# Minibinder recognition of a phage related protein from Bacillota

Target sequence: MNVLERLKVELSHKDYFTDDEYTMYLTENSLNATDIYDKATMQRNLLLTVIDILGALSNDVDMMRKVEDTTANMSISECAKYLEQRIERIKDKIATLPDPDDTGEDSNVFMLFTSDR

Starting binder: SEEERNRRENEAYIELMLDIIAAQSMFKRHGAPDELLQEAQELEEMLKSGKASIEEIERMLRNIKREFYRELRARKQ

In silico complex, binder last:
């Protein structure tokens, strides 16, 4: 699958932005939308792209919250919290990835260790 | 369990609300016809008020997005 298709999988196929806009975010993270996705070389930059997209979406939610002042409903505040939690989980994942300058061998050894990994 | 089911239902509600908000923002960014923006705003109100099921609102949102992409393609010709 190409990089753009892989990005959409990470976003659960939600059409938050157009394909042209997704391509822009990928380019900003040194990825080409039409390249074949290679996890070993591209995963870190792809997850950074997801963070940028969720951050842009979080800004839209914050602007809606300021306009509506909907504290009685709490639905927009829940959207903001959901995005923040999702972004934090992705940052935690990125922190477990090997440095791009080091050859990190893909293996399940990481999956055998508890909590601190 | 009841707690796990409630969590999944709340996540579905939050994800749909987020999808509607994102659609409104996308329509504004691309200058969509006012009718499409108004329809998306109506879906937001329907979800908040519980007037329709999540499935029904998801279907309506897909239809509105389909119209948006049709309009967007027509402009690029």
């Amino acid at each position: 699958m190409n990089v753009l298709e892989r990005l959409k999988v990470e976003l659960s196929h939600k059409d938050y932005f157009t394909d042209d806009e997704y391509t822009m975010y990928l380019t900003e993270n040194s990825l080409n939308a039409t390249d074949i996705y290679d996890k070993a070389t591209m995963q870190r930059n792809l997850l950074l792209t997801v963070i940028d997209i969720l951050g842009a979406l979080s800004n839209d939610v914050d602007m809606m919250r300021k306009v509506e002042d909907t504290t009685a409903n709490m639905s927009i505040s829940e959207c903001a919290k959901y995005l923040e939690q999702r972004i934090e989980r992705i940052k935690d994942k990125i922190a477990t990835l090997p440095d791009p300058d080091d050859t990190g061998e893909d293996s399940n050894v990481f999956m055998l260790f508890t909590s601190d990994r | 369990s009841e707690e796990e089911r409630n969590r999944r239902e709340n996540e579905a509600y939050i994800e749909l609300m987020l999808d509607i908000i994102a659609a409104q923002s996308m329509f504004k960014r691309h200058g969509a016809p006012d009718e499409l923006l108004q329809e998306a705003q109506e879906l937001e109100e329907m979800l908040k008020s519980g007037k329709a099921s999540i499935e029904e609102i998801e279907r309506m949102l897909r239809n509105i997005k389909r119209e948006f992409y049709r309009e967007l393609r027509a402009r690029k010709q």

All structures and outcomes here were computed, and no binding was measured.

## Round 1: p.Ile14Leu + p.Leu18Gln

On the binder's first helix, Ile14 lay against target Glu78, Cys79 and Tyr82, and Leu18 against target Tyr16, Leu57, Tyr82 and Leu83. With both swaps, the modelled interface deteriorated sharply, and no reliable pose emerged. A polar amide probably suited Leu18's hydrophobic surroundings poorly, though neither swap was isolated.

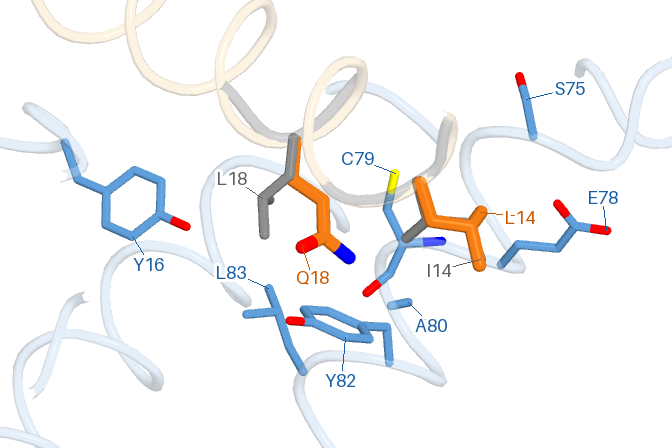
Swaps p.Ile14Leu + p.Leu18Gln overlaid on the earlier pose near target Tyr16, Cys79 and Tyr82, with old side chains gray, new ones orange and target residues blue. These views use one predicted model apiece and draw its polar contacts as dashes; a bond that most other predictions lack is treated as absent in the text.

## Round 2: p.Ile14Trp + p.Glu15Met + p.His30Asp + p.Glu44His

Binder Ile14 and Glu15 shared target Tyr82, His30 hydrogen-bonded to target Glu21, and second-helix Glu44 sat near the like-charged target Glu68. A large deterioration followed, and the pose shifted. Trp14 kept its predecessor's partners, Met15 reached target Leu11, Tyr16 and Arg86, and His44 bonded to target Ser75. Asp30 lost contact, perhaps repelled by target Glu21.

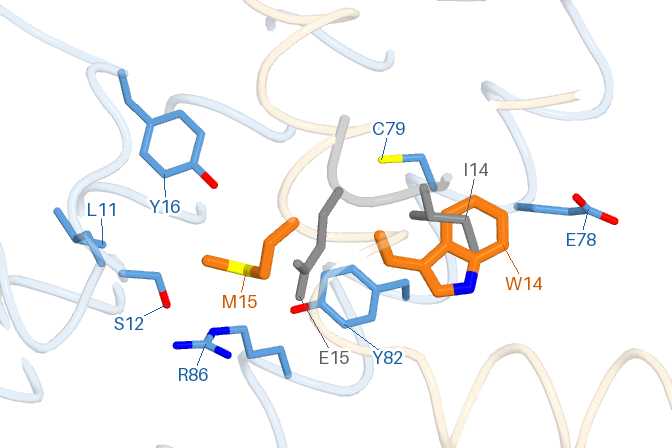
Swaps p.Ile14Trp + p.Glu15Met beside target Tyr16, Tyr82 and Arg86.

## Round 3: p.Leu18Gln + p.Leu72Phe

Binder Leu18 occupied its hydrophobic patch, while third-helix Leu72 grazed target Thr18. Again the modelled interface deteriorated greatly. Phe72 rested on target Thr18, and Gln18 bonded to the backbone of target Cys79 but lost Tyr16, Leu57 and Tyr82. One hydrogen bond apparently could not repay the lost nonpolar contact.

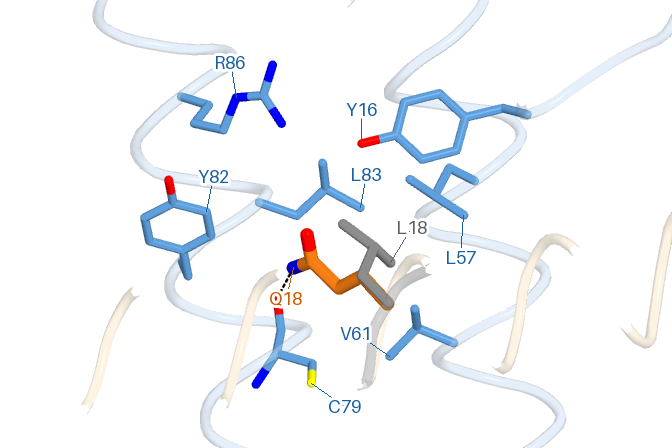
Swap p.Leu18Gln among target Leu57, Cys79, Tyr82 and Leu83.

## Round 4: p.Ile21Leu + p.Gln24Met

In the first helix, binder Ile21 touched target Val61, and Gln24 brushed target Met64. The modelled interface held about level, so the starting binder remained the working design. Leu21 moved to target Met64, Ile76 and Cys79, seemingly trading one hydrophobic contact for others, while Met24 stayed peripheral.

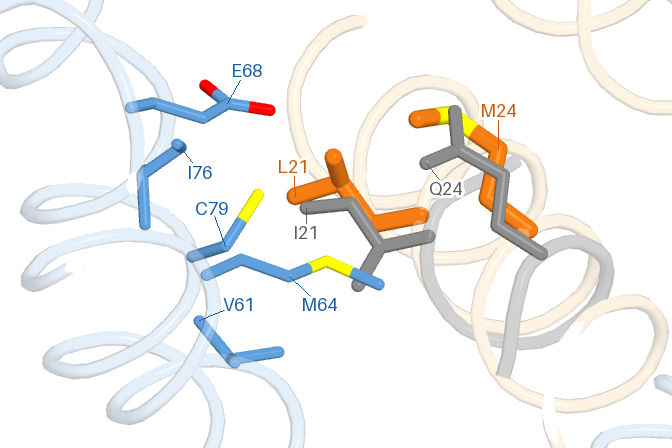
Swaps p.Ile21Leu + p.Gln24Met near target Val61, Met64 and Ile76.

## Round 5: p.Gln24Tyr + p.Lys48Gln

Binder Gln24 scarcely reached target Met64, and second-helix Lys48 formed a salt bridge with target Glu68. The modelled interface improved, and this variant became the working design. Tyr24 settled against target Met64, while Gln48 hydrogen-bonded to target Asn73. An aromatic ring over methionine was a plausible gain, although binder Asp19 and Lys65 also acquired salt bridges.

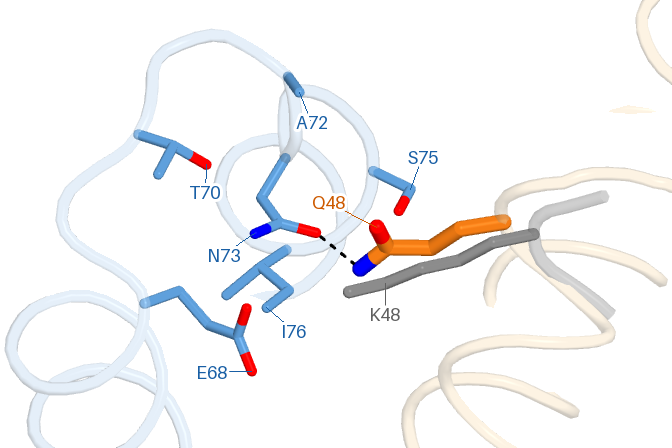
Swap p.Lys48Gln near target Glu68 and Asn73.

## Round 6: p.Glu11Pro + p.Arg29Lys + p.Glu44Ile + p.Lys65Ile

Binder Glu11 had no stable partner, and Glu44 faced target Glu68. Arg29 touched target Phe17 and bridged Glu21 and Asp60, while third-helix Lys65 paired with target Asp15. Together the swaps made the modelled interface deteriorate. Ile44 and Ile65 made packing contacts, but Lys29 retained only target Glu21. Lysine probably could not span both acids as arginine had, and Pro11 may have strained the first helix.

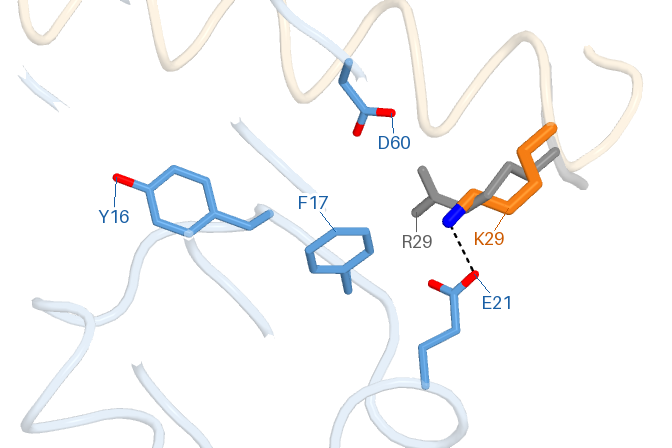
Swap p.Arg29Lys beside target Phe17, Glu21 and Asp60.

## Round 7: p.Asn10Asp + p.Ile21Pro

Binder Asn10 skimmed target Glu78, and Ile21 now lay against target Asp60, Val61 and Met64. The result was a steep deterioration. Asp10 made no lasting contact, while Pro21 still touched target Val61 and Met64. Because proline lacks a backbone amide hydrogen, the likely damage was to the helix carrying most of the interface.

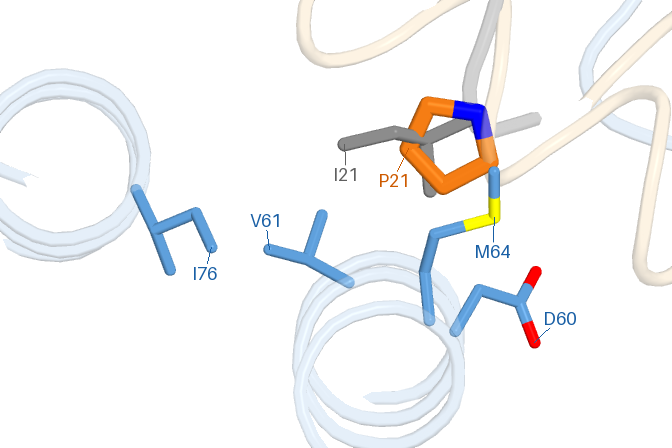
Swap p.Ile21Pro near target Asp60, Val61 and Met64.

## Round 8: p.Leu18Ile + p.Gln41Lys + p.Glu45Arg + p.Lys65Met

Binder Leu18 now contacted target Cys79, Tyr82 and Leu83, and Lys65 bridged to target Asp15. Second-helix Gln41 and Glu45 had no steady partners. This combination improved the modelled interface and was carried forward as the working design. Ile18 added target Leu57, Met65 stayed against target Asp15 without the bridge, and Lys41 and Arg45 remained unengaged. Fuller hydrophobic packing or added positive charge near an acidic target may have helped; the round did not separate them.

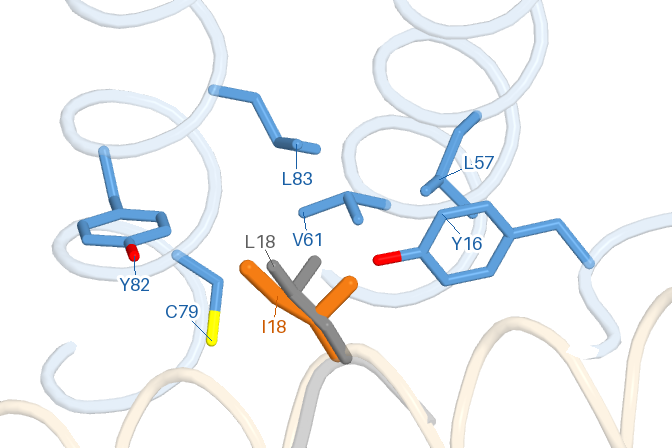
Swap p.Leu18Ile among target Leu57, Cys79, Tyr82 and Leu83.

## Round 9: p.Ile14Val + p.Glu15Asp + p.Tyr69His + p.Lys76Asp

Binder Ile14 and Glu15 met target Tyr82. On the third helix, Tyr69 lightly touched the target loop around Asp15, and Lys76 paired with target Asp20. Little changed in the modelled interface, and the swaps were not kept. Val14 preserved its packing, binder Asp15 bridged to target Lys14, His69 bonded to target Asp15, and Asp76 disengaged. Polar gains and losses may have cancelled.

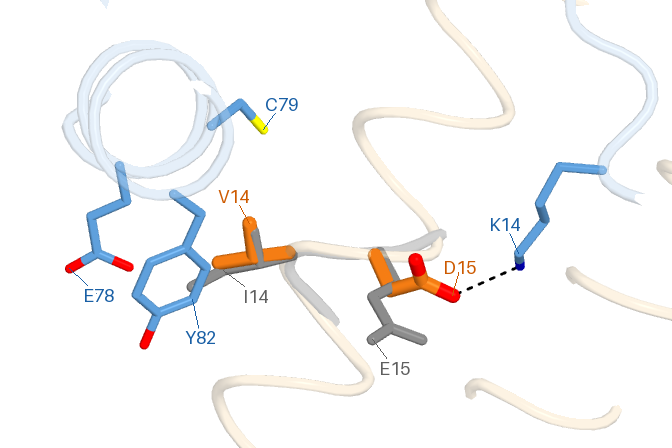
Swaps p.Ile14Val + p.Glu15Asp near target Lys14 and Tyr82.

## Round 10: p.Tyr13Ser + p.Ile14Val + p.Tyr24His + p.His30Arg

Along the binder's first helix, Tyr13 bonded to target Ser75, Ile14 met target Cys79 and its neighbours, Tyr24 covered target Met64, and His30 engaged target Thr18 and Glu21. The modelled interface deteriorated markedly. Ser13 and His24 lost contact, Arg30 held only target Thr18, and binder Arg29 released target Asp60. Val14 had been tolerated earlier, so the lost tyrosines and disturbed polar network were likelier causes.

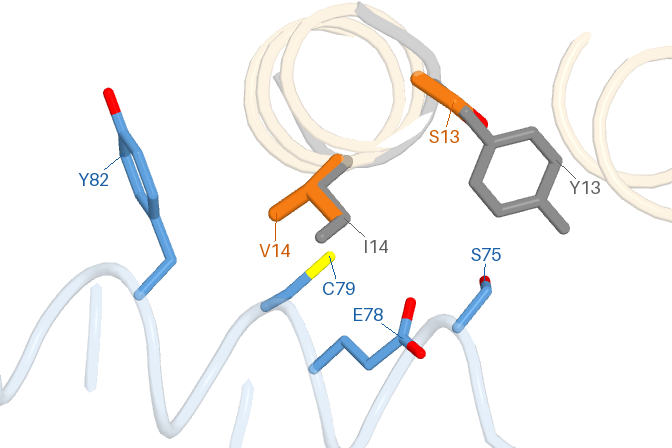
Swaps p.Tyr13Ser + p.Ile14Val beside target Ser75, Cys79 and Tyr82.

## Round 11: p.Ile21Phe + p.Tyr24Phe + p.Ser25Val + p.Leu72Asp

Binder Ile21, Tyr24 and Ser25 covered target Asp60, Val61 and Met64 between them, and Leu72 grazed target Thr18. These swaps brought a deterioration. Phe21 extended to target Ile76 and Cys79, Phe24 added target Val67, Val25 stayed on target Asp60, and Asp72 detached. The contacts did not clearly explain the loss.

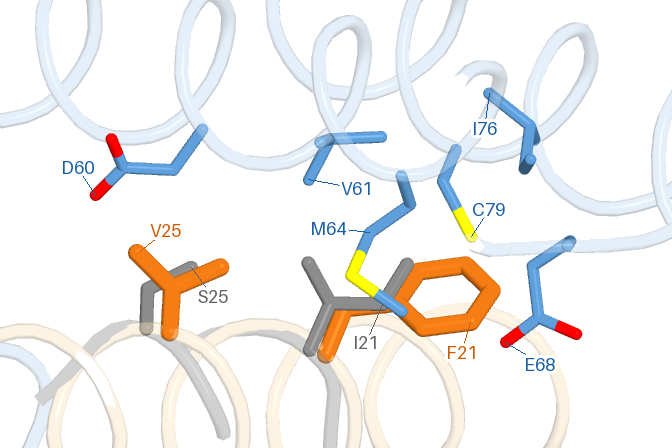
Swaps p.Ile21Phe + p.Ser25Val near target Asp60, Met64 and Ile76.

## Round 12: p.Glu15Arg + p.Ile21Pro

Binder Glu15 hydrogen-bonded to target Tyr82, and Ile21 sat against target Asp60, Val61 and Met64. Here the modelled interface deteriorated severely, leaving no dependable pose. As in round 7, proline probably disrupted the helix, though the charge reversal could have contributed.

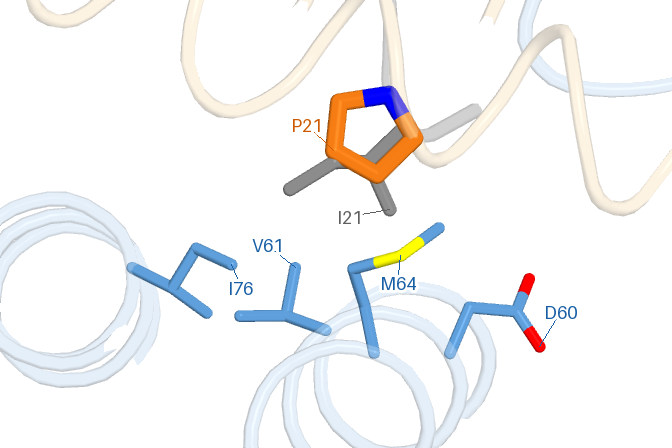
Swap p.Ile21Pro overlaid on the earlier pose near target Val61 and Met64.

## Round 13: p.Asp19Gly + p.His30Asn

Binder Asp19 formed a salt bridge with target Lys14, and His30 touched target Thr18 while bonding to Glu21. The pair caused the modelled interface to deteriorate. Gly19 only brushed target Tyr16, and Asn30 hardly reached its predecessor's partners. Losing two polar links probably mattered, as might glycine's flexibility within a helix.

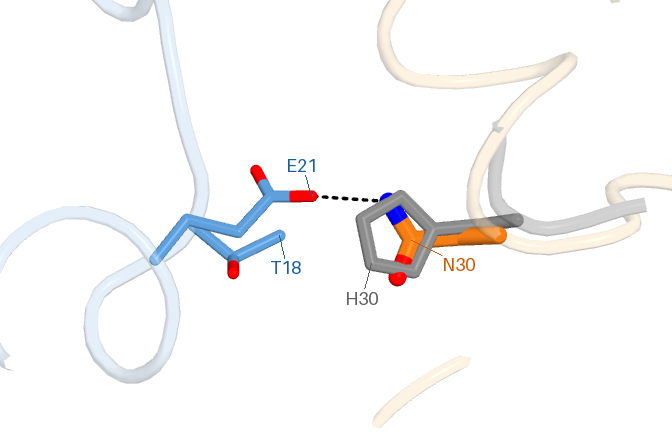
Swap p.His30Asn beside target Thr18 and Glu21.

## Round 14: p.Ile21Val + p.Glu44Lys + p.Gln48Ile + p.Leu72Phe

Binder Ile21 lay on the patch around target Val61, Glu44 neighboured target Glu68, Gln48 now touched target Ala72, and Leu72 skimmed target Thr18. The modelled interface deteriorated. Val21 and Ile48 kept the same partners, Lys44 lay against target Met64 and Glu68, and Phe72 lost contact. These modest changes offered no clear cause.

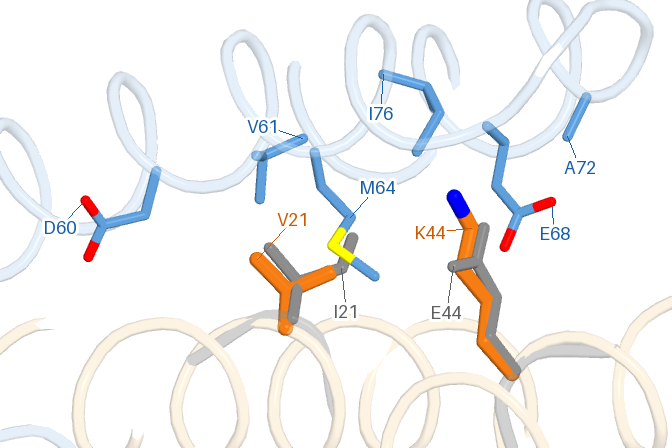
Swaps p.Ile21Val + p.Glu44Lys near target Val61, Met64 and Glu68.

## Round 15: p.Ser25Ala + p.Glu58Ala

Binder Ser25 rested on target Asp60, while third-helix Glu58 had no regular partner. The modelled interface was essentially unchanged, and the working design stood. Ala25 kept the contact and Ala58 made none, suggesting that the serine hydroxyl was dispensable.

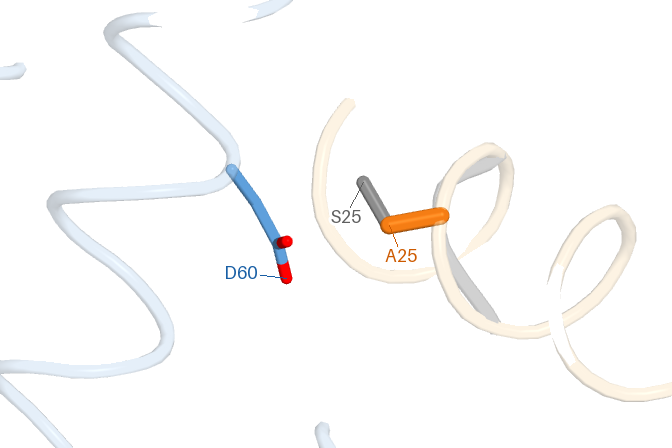
Swap p.Ser25Ala beside target Asp60.

## Round 16: p.Ile18Met + p.Glu44Arg

Binder Ile18 contacted target Leu57, Cys79, Tyr82 and Leu83, and Glu44 remained near target Glu68. Deterioration of the modelled interface followed. Arg44 formed a salt bridge with target Glu68, but Met18 lost target Leu57 and binder Glu15 stopped packing against target Tyr82. Looser hydrophobic packing may have outweighed the new charge pair.

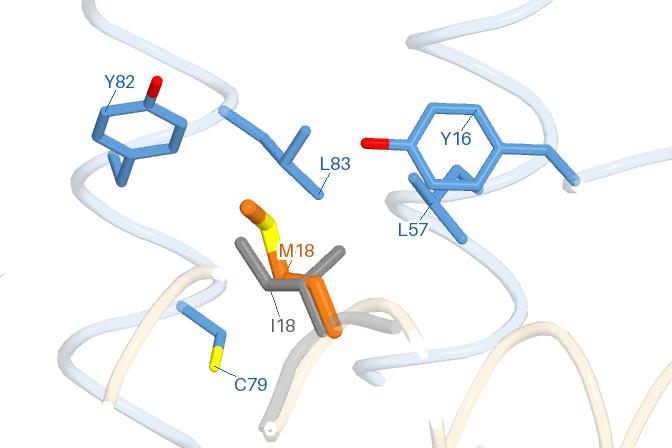
Swap p.Ile18Met among target Leu57, Cys79, Tyr82 and Leu83.

## Round 17: p.Ala22Met + p.Arg29Asn + p.His30Ser + p.Gln48Val

Binder Ala22 nestled against target Tyr16, Arg29 and His30 shared target Glu21, and Gln48 touched target Ala72. The modelled interface deteriorated drastically, with no credible pose. Methionine may have crowded target Tyr16, while the shorter Asn29 and Ser30 probably could not sustain the polar network.

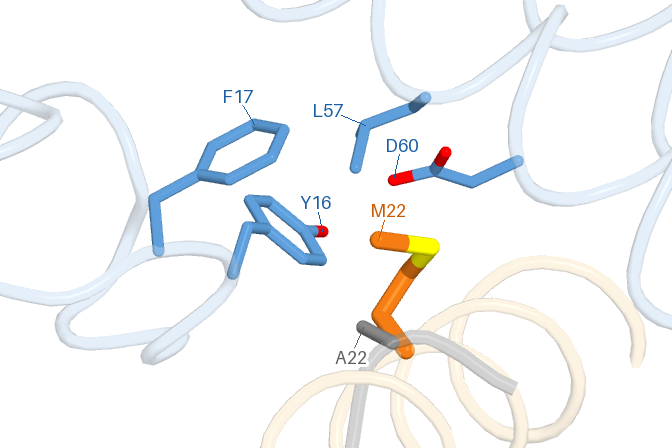
Swap p.Ala22Met near target Tyr16, Phe17 and Leu57.

## What the predictions favored

The best design came from round 8. It carried p.Leu18Ile + p.Gln24Tyr + p.Gln41Lys + p.Glu45Arg + p.Lys48Gln + p.Lys65Met, and its confidently modelled interface improved on the start.

Final binder: SEEERNRRENEAYIELMIDIIAAYSMFKRHGAPDELLQEAKELERMLQSGKASIEEIERMLRNIMREFYRELRARKQ

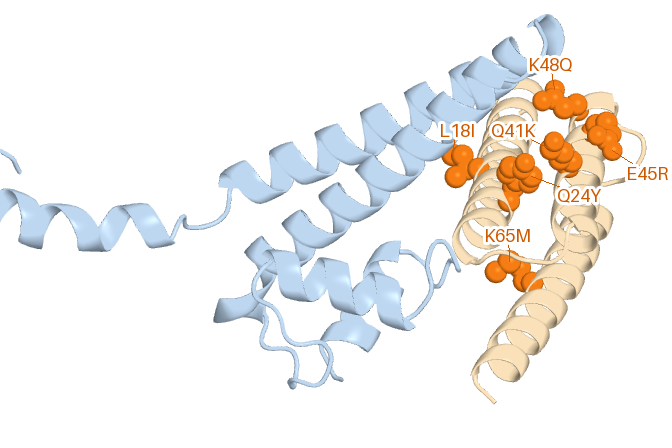
The final complex, with the target pale blue, the binder pale orange and side chains differing from the start as orange spheres.

The predictions favored an unbroken first helix with a hydrophobic centre. On the binder, that meant isoleucine or valine at 14 against target Cys79 and Tyr82, isoleucine at 18 reaching target Leu57 and Leu83, and isoleucine or leucine at 21 near target Met64. Tyrosines at 13 and 24 covered target Ser75 and Met64, and small residues at 22 and 25 faced target Tyr16 and Asp60.

At the polar edge, the predictions favored binder Asp19 against target Lys14, Arg29 spanning target Glu21 and Asp60, and His30 meeting target Thr18 and Glu21.

Since every swap had companions, the cautions were inferences: avoid glutamine at binder position 18, proline at 21, and replacing Arg29 or His30. Removing the like-charge pairing at binder Glu44 looked attractive, but no variant that did so improved the modelled interface.